Scientist: This site on Skp, a molecular chaperone from Spirochaetaceae, mixes oily and aromatic side chains with acids, bases and amides, mostly on helices. A binder has to cover the greasy parts without stranding charges away from water or a partner.

The target sequence is: MKLVGLIALLLFGTTFSGWSEQLTTVGVVDTESIYLSYFSDSAAVRQLEALRNEIQSELDSHAAELRRLQEQKLSAESQGNESLALRLDEEIFQKAQFIRDFQRVKTQQLEQRQRSLSQSDDFLRRLQEAIRLEAESSGFTIIIDAKSQGLQWWSREVDITNKVLDRLR

The starting design, a 74-residue minibinder, is: SDAERAREARRLFREFRRLRREVHRAYRHLWRVVFGGGDDNDPEAGAEAKYAPFRIFIRMLAVLRRYEEVKAAA

Backbone model:
């Protein structure tokens, strides 16, 4: 056994242990994928979808009534009943105006609810913290968004997307 | 008709993809506003930047749900 080879191995090992390394290690995160996954099942989205569906159902009901009045007017005209056709014309006009006003009011209601449920900046602060914690835990010094201009390829080893999403849930 | 429903489904799916890209751009813009250190001298522009990603996301979901409804009717 060569004493010089053993000493070189020991010196090499201790030298590595004594160094303070500053490695630039780059990780990648797909923030688009994270926020799409995070919000798809949120209570805020479910509440807005329920309200939108309710409004649409009410609009569909009003539209169906308007169509029924129009069909009744056509029938009255084909039968020569002009007084009924005139009365139906007035009802059609009033219903059409009501539908426009209803849609305007309900659109405003939906917008107000959307604004009250929005947490985009709070979400971004939580996302930034989750990215920082994961990067520090995994030894990354720089994190780049997967959709960054100029980013062409990265390995799965540096992709922290799923780990960051897990921290948010 | 089946042909009209198929055309509408394709139109809705294209709109969904367009809105998905808009959501991504809106979040990138908001990230720059919140963390980028730029001077934003318009507080109302900052407020809209904070709301826009969620607003566009909700519209995107509405289009996606409509697409699913049209496909299911076939």
């Amino acid at each position: 056994m060569k004493l010089v080879g053993l000493i070189a191995l020991l010196l090499f090992g201790t030298t590595f242990s004594g160094w303070s390394e500053q490695l630039t290690t780059v990780g990648v995160v797909d923030t688009e994928s994270i926020y799409l996954s995070y919000f798809s099942d949120s209570a805020a989205v479910r509440q807005l979808e329920a309200l939108r569906n309710e409004i649409q159902s009410e609009l569909d009901s009003h539209a169906a009534e308007l169509r029924r009045l129009q069909e009744q007017k056509l029938s009255a005209e084909s039968q020569g009943n002009e007084s009924l056709a005139l009365r139906l014309d007035e009802e059609i006009f009033q219903k059409a105006q009501f539908i426009r006003d209803f849609q305007r009011v309900k659109t405003q209601q939906l917008e107000q609810r959307q604004r009250s449920l929005s947490q985009s900046d709070d979400f971004l602060r939580r996302l930034q913290e989750a990215i920082r914690l994961e990067a520090e835990s995994s030894g990354f010094t720089i994190i780049i968004d997967a959709k960054s201009q100029g980013l062409q390829w990265w390995s799965r080893e540096v992709d922290i997307t799923n780990k960051v999403l897990d921290r948010l849930r | 008709s089946d042909a009209e429903r198929a055309r509408e489904a394709r139109r809705l799916f294209r709109e969904f993809r367009r809105l998905r890209r808009e959501v991504h751009r809106a979040y990138r813009h908001l990230w720059r506003v919140v963390f980028g250190g730029g001077d934003d001298n318009d507080p109302e522009a900052g407020a809209e930047a904070k709301y826009a990603p969620f607003r566009i996301f909700i519209r995107m979901l509405a289009v996606l749900r409509r697409y699913e409804e049209v496909k299911a009717a076939a």

Colleague: It meets the target with helices 1 and 2. Every structure and verdict here comes from computation, with no affinity measured. Each mutant is built on the best design so far, the incumbent, and compared with it.

Scientist: Does E48->D in the binder damage the interface?

Colleague: No, it likely benefits binding, and it becomes the incumbent. On helix 2, E48 forms a salt bridge with target R115, which the shorter aspartate only grazes. Meanwhile, binder H24 and Y27 gain hydrogen bonds to target E32 and T31, respectively. The benefit may come from that resettling of helix 1, since the local contact doesn't explain it.

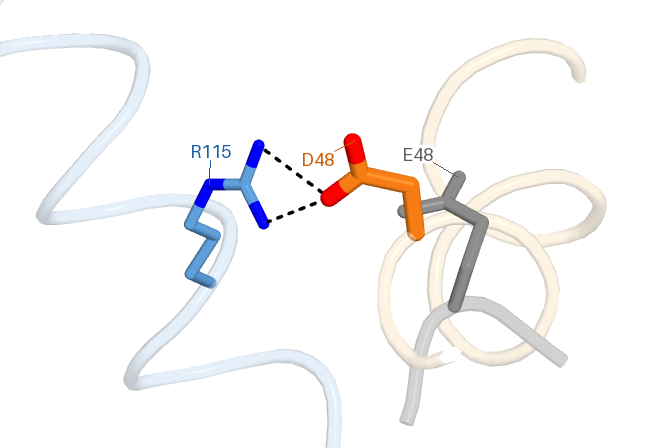
E48->D near target R115, with the old side chain gray, the new one orange and target residues blue. Each close-up shows one of several predicted models, with close polar atoms joined by dashes; the text follows the consensus of the predictions, so the two can differ.

Scientist: Does F54->M make the binder stick better?

Colleague: No, predicted binding is far worse. The ring on helix 2 lies against target F39, V45, L48, Q114 and S118. Methionine keeps F39 and V45 and reaches L117, but loses the others, along with a backbone hydrogen bond to target Y35. A thin, flexible chain probably cannot fill the space as a broad ring does.

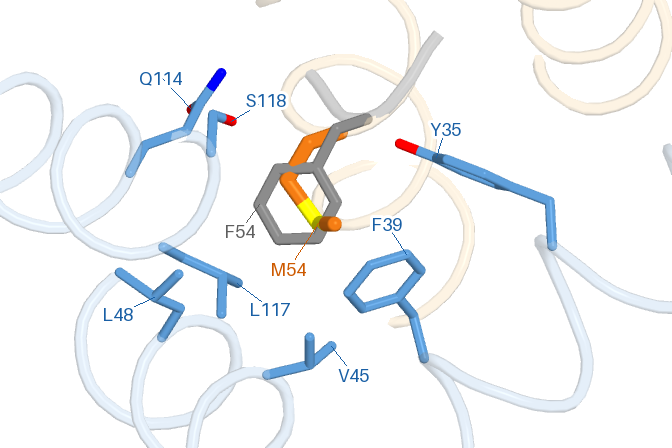
F54->M among target Y35, F39, V45, L48, Q114, L117 and S118.

Scientist: Does the P53->L mutant lose or gain affinity?

Colleague: It gains a great deal of predicted affinity, and the edit is kept. Both residues rest against target Y35, but proline lacks a backbone amide hydrogen and strains helices, so leucine may let helix 2 sit better. Binder R20 also gains a salt bridge with target E32, though it comes near the like-charged K147, and binder A47 gains a backbone hydrogen bond to target Q119.

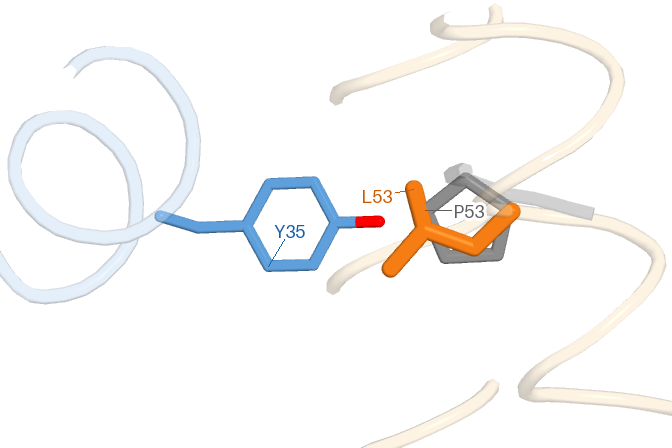
P53->L beside target Y35.

Scientist: Do Y27->R and I58->L together harm the interface?

Colleague: Yes, binding likely suffers badly, so neither is kept. On helix 1, arginine preserves tyrosine's hydrogen bond to target T31 and adds a salt bridge with D145, but gives up close packing against T31 and Y35. On helix 2, leucine keeps target V45 and trades L48 for Q114. Losing the aromatic ring is a plausible cause, though the pair doesn't isolate it.

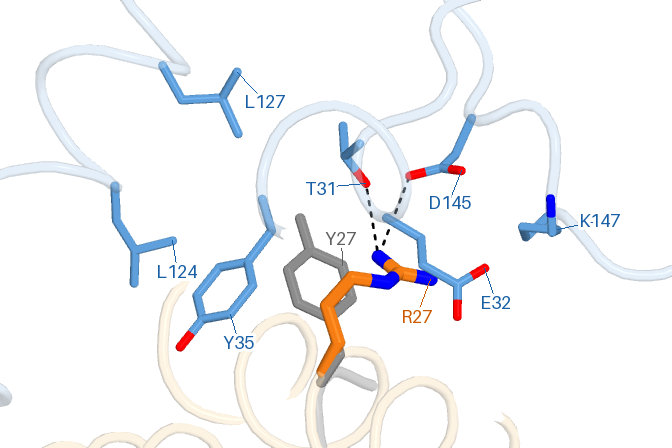
Y27->R with target T31, E32, Y35, L124, L127, D145 and K147.

Scientist: Does K50->R tighten binding?

Colleague: No, predicted binding stays roughly where it is, and lysine remains. This helix 2 residue only brushes target S118 and Q119, whereas arginine makes a hydrogen bond to Q119. Such a bond may do little more than replace one with water.

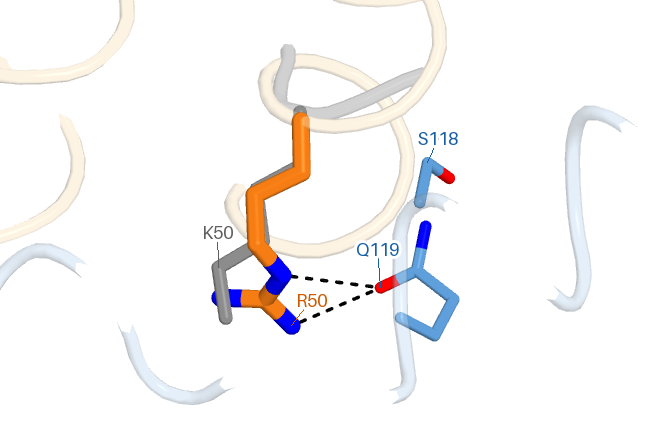
K50->R near target S118 and Q119.

Scientist: Is affinity lost or gained with V23->K?

Colleague: It is lost, and by a wide margin in the prediction. The helix 1 valine hardly reaches target E32 and L36. Lysine pairs with E32 and leans on L36, but binder R20 loses its own salt bridge with E32. The new charge seems to displace an existing partner.

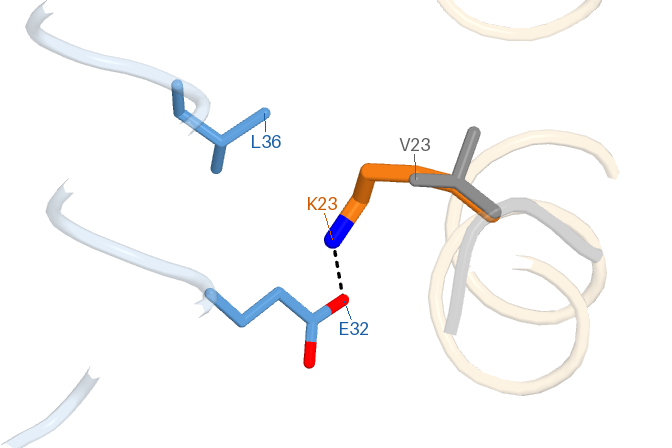
V23->K beside target E32 and L36.

Scientist: Do V23->R and W31->A damage the interface?

Colleague: Yes, binding likely suffers. Arginine likewise takes target E32 and touches L36, and binder R20 again loses its bridge. Further along helix 1, alanine gives up tryptophan's contact with target L124. Either edit could be costly, and the contacts don't explain why this pair fares less badly than lysine alone.

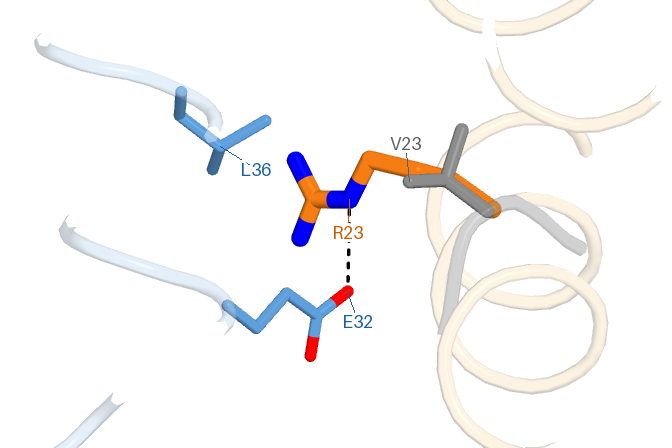
V23->R beside target E32 and L36.

Scientist: Does A47->E give a firmer hold?

Colleague: No, predicted binding is about level, so alanine stays. This helix 2 position hydrogen-bonds to target Q119 through its backbone, which either residue can do. Glutamate adds side-chain contact with Q119 but finds no positive partner, which may be why it adds nothing clear.

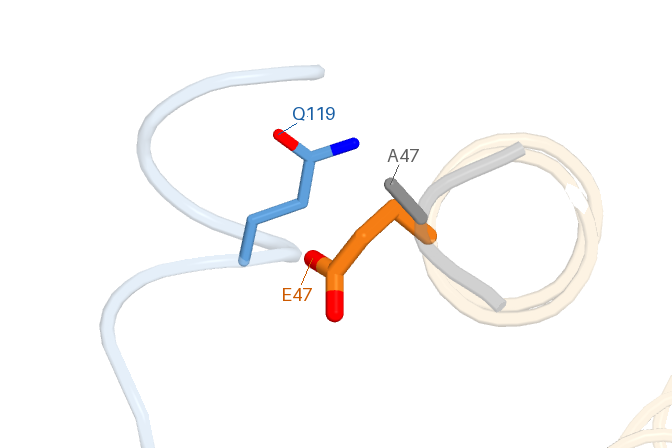
A47->E next to target Q119.

Scientist: Does the R20->P mutant gain or lose affinity?

Colleague: It loses predicted affinity. Arginine on helix 1 pairs with target E32 and lies against L36, while proline makes no lasting contact. Escaping the like charge of target K147 apparently doesn't compensate, and proline may also distort the helix.

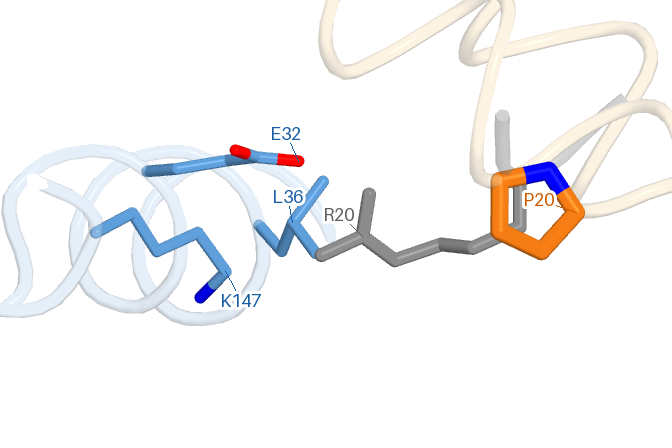
R20->P with target E32, L36 and K147.

Scientist: Do H24->R and A62->Q hurt the interface?

Colleague: Yes, binding is expected to weaken. On helix 1, histidine's hydrogen bond to target E32 becomes a salt bridge from arginine, and binder R20 loses its own once more. On helix 2, glutamine reaches target R52, where alanine has no stable contact. Competition for E32 fits the results at position 23, but the two edits aren't separated.

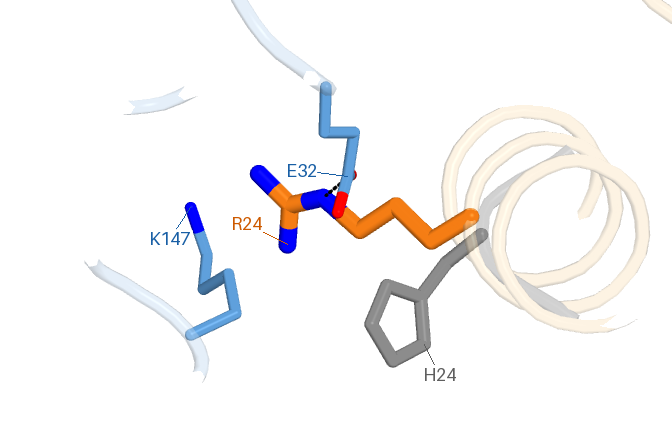
H24->R near target E32 and K147.

Scientist: Do L30->A and I58->L make the binder stick better?

Colleague: Yes, predicted binding improves, and both enter the incumbent. On helix 1, alanine largely withdraws from leucine's contact with target L124, and L58 again trades target L48 for Q114. Elsewhere, binder K50 gains a salt bridge with target D122, Y51 meets target S118, and F54 meets target V45, although binder V34, F57 and L61 each give up some contact.

Less bulk may let the helices settle differently, but neither edit can take the credit alone. I58->L is at least tolerable here, which points toward Y27->R as the problem in the earlier pair.

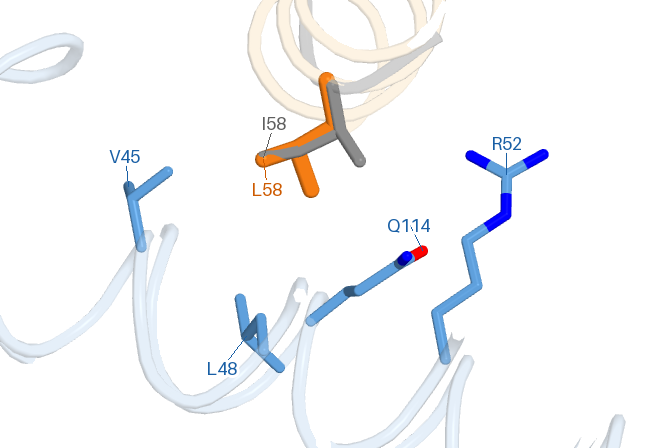
I58->L among target V45, L48, R52 and Q114.

Scientist: Is affinity gained or lost with R20->N and R55->L?

Colleague: The prediction is a loss. The short, neutral asparagine holds neither target E32 nor L36. On helix 2, leucine settles against target Q114, which arginine only skims, but the bridge from binder K50 to target D122 disappears. Blame can't be divided, though asparagine suits a helix poorly and drops the same contacts as proline.

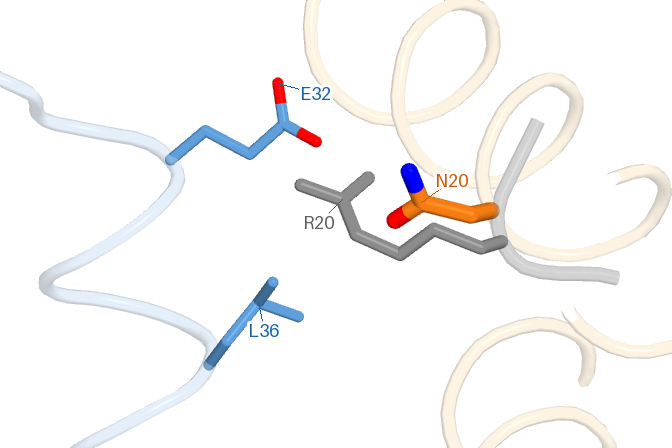
R20->N near target E32 and L36.

Scientist: Does R59->E damage the interface?

Colleague: No, binding likely holds, without a gain that would change the incumbent. Arginine at this helix 2 position has no persistent target contact, and glutamate only just reaches target R52. The opposite charges are probably too loosely associated to matter.

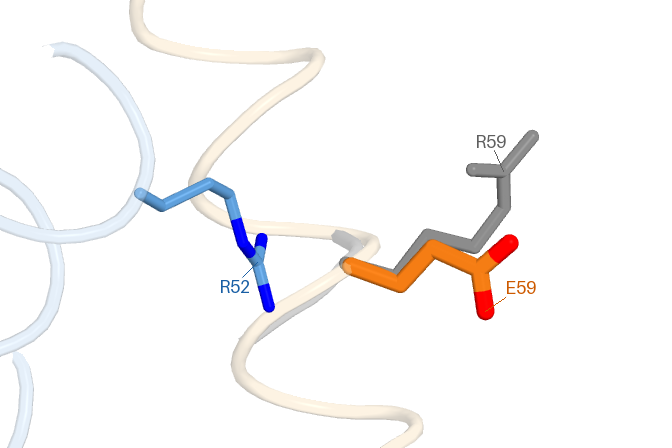
R59->E near target R52.

Scientist: Does L53->I improve the grip?

Colleague: No, it makes predicted binding worse. Leucine rests on target Y35, whereas isoleucine meets F39. Helix 1 rearranges too: binder V23 and H24 engage target Y35, while R20 loses its salt bridge and H24 its hydrogen bond to target E32. Isoleucine branches next to the backbone and favors helices less, so shape and helix preference seem to matter beyond oiliness.

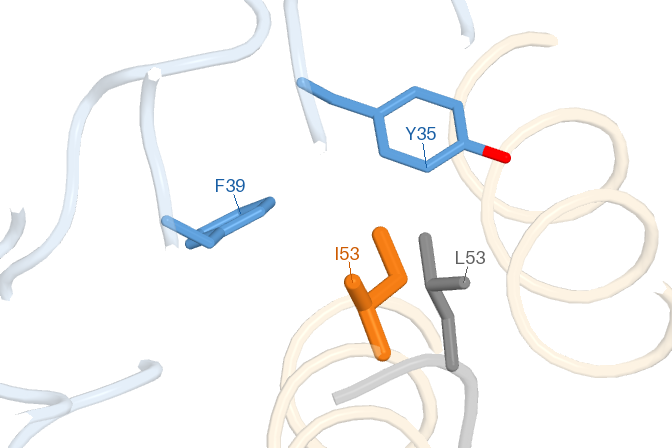
L53->I beside target Y35 and F39.

Scientist: Does the R59->Q mutant lose or gain affinity?

Colleague: Neither, by the prediction, so arginine stays. Glutamine also has no lasting contact with the target. Positive, negative and neutral side chains fare alike here, as expected for a position outside the interface.

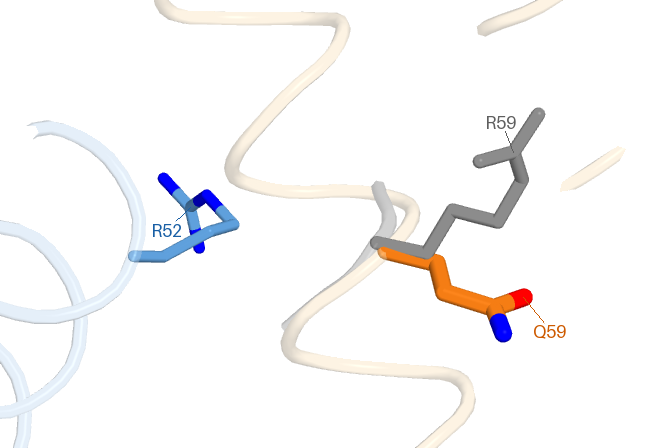
R59->Q with target R52.

Scientist: Which design comes out best overall?

Colleague: The one carrying L30->A, E48->D, P53->L and I58->L. It is predicted to bind far better than the start, and its modelled interface is a confident one.

Its sequence is: SDAERAREARRLFREFRRLRREVHRAYRHAWRVVFGGGDDNDPEAGADAKYALFRIFLRMLAVLRRYEEVKAAA

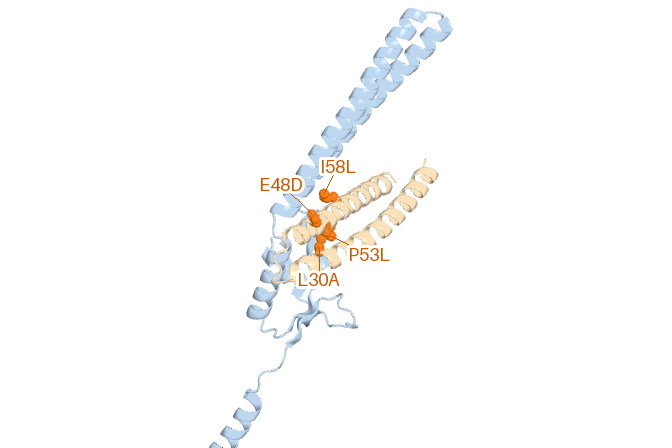
The final complex, with the target pale blue, the binder pale orange and side chains that differ from the start as orange spheres.

Scientist: What does this target want from a binder?

Colleague: The predictions favor an aromatic and oily core on helix 2. Binder F54 spreads across target F39, V45, L48 and the stretch from Q114 to S118, and leucine at 53 lies against target Y35. Binder Y51, F57, L58 and L61 surround them, with K50 and R65 pairing with target D122 and E49, though the edits don't establish each one's worth.

On helix 1, they favor arginine at 20 and histidine at 24 sharing target E32, and tyrosine at 27 against target T31 and Y35. Binder W31 and F35 cover the area around target L124, where alanine suffices at binder position 30 alongside L58.

They argue against methionine at 54, proline or isoleucine at 53, and extra positive residues crowding target E32. Every mutant that breaks the bridge from binder R20 to that acid is predicted to bind worse, even when another bridge replaces it. The polar swaps tried at binder positions 47, 50 and 59 change little, so a new contact counts only when weighed against what it displaces.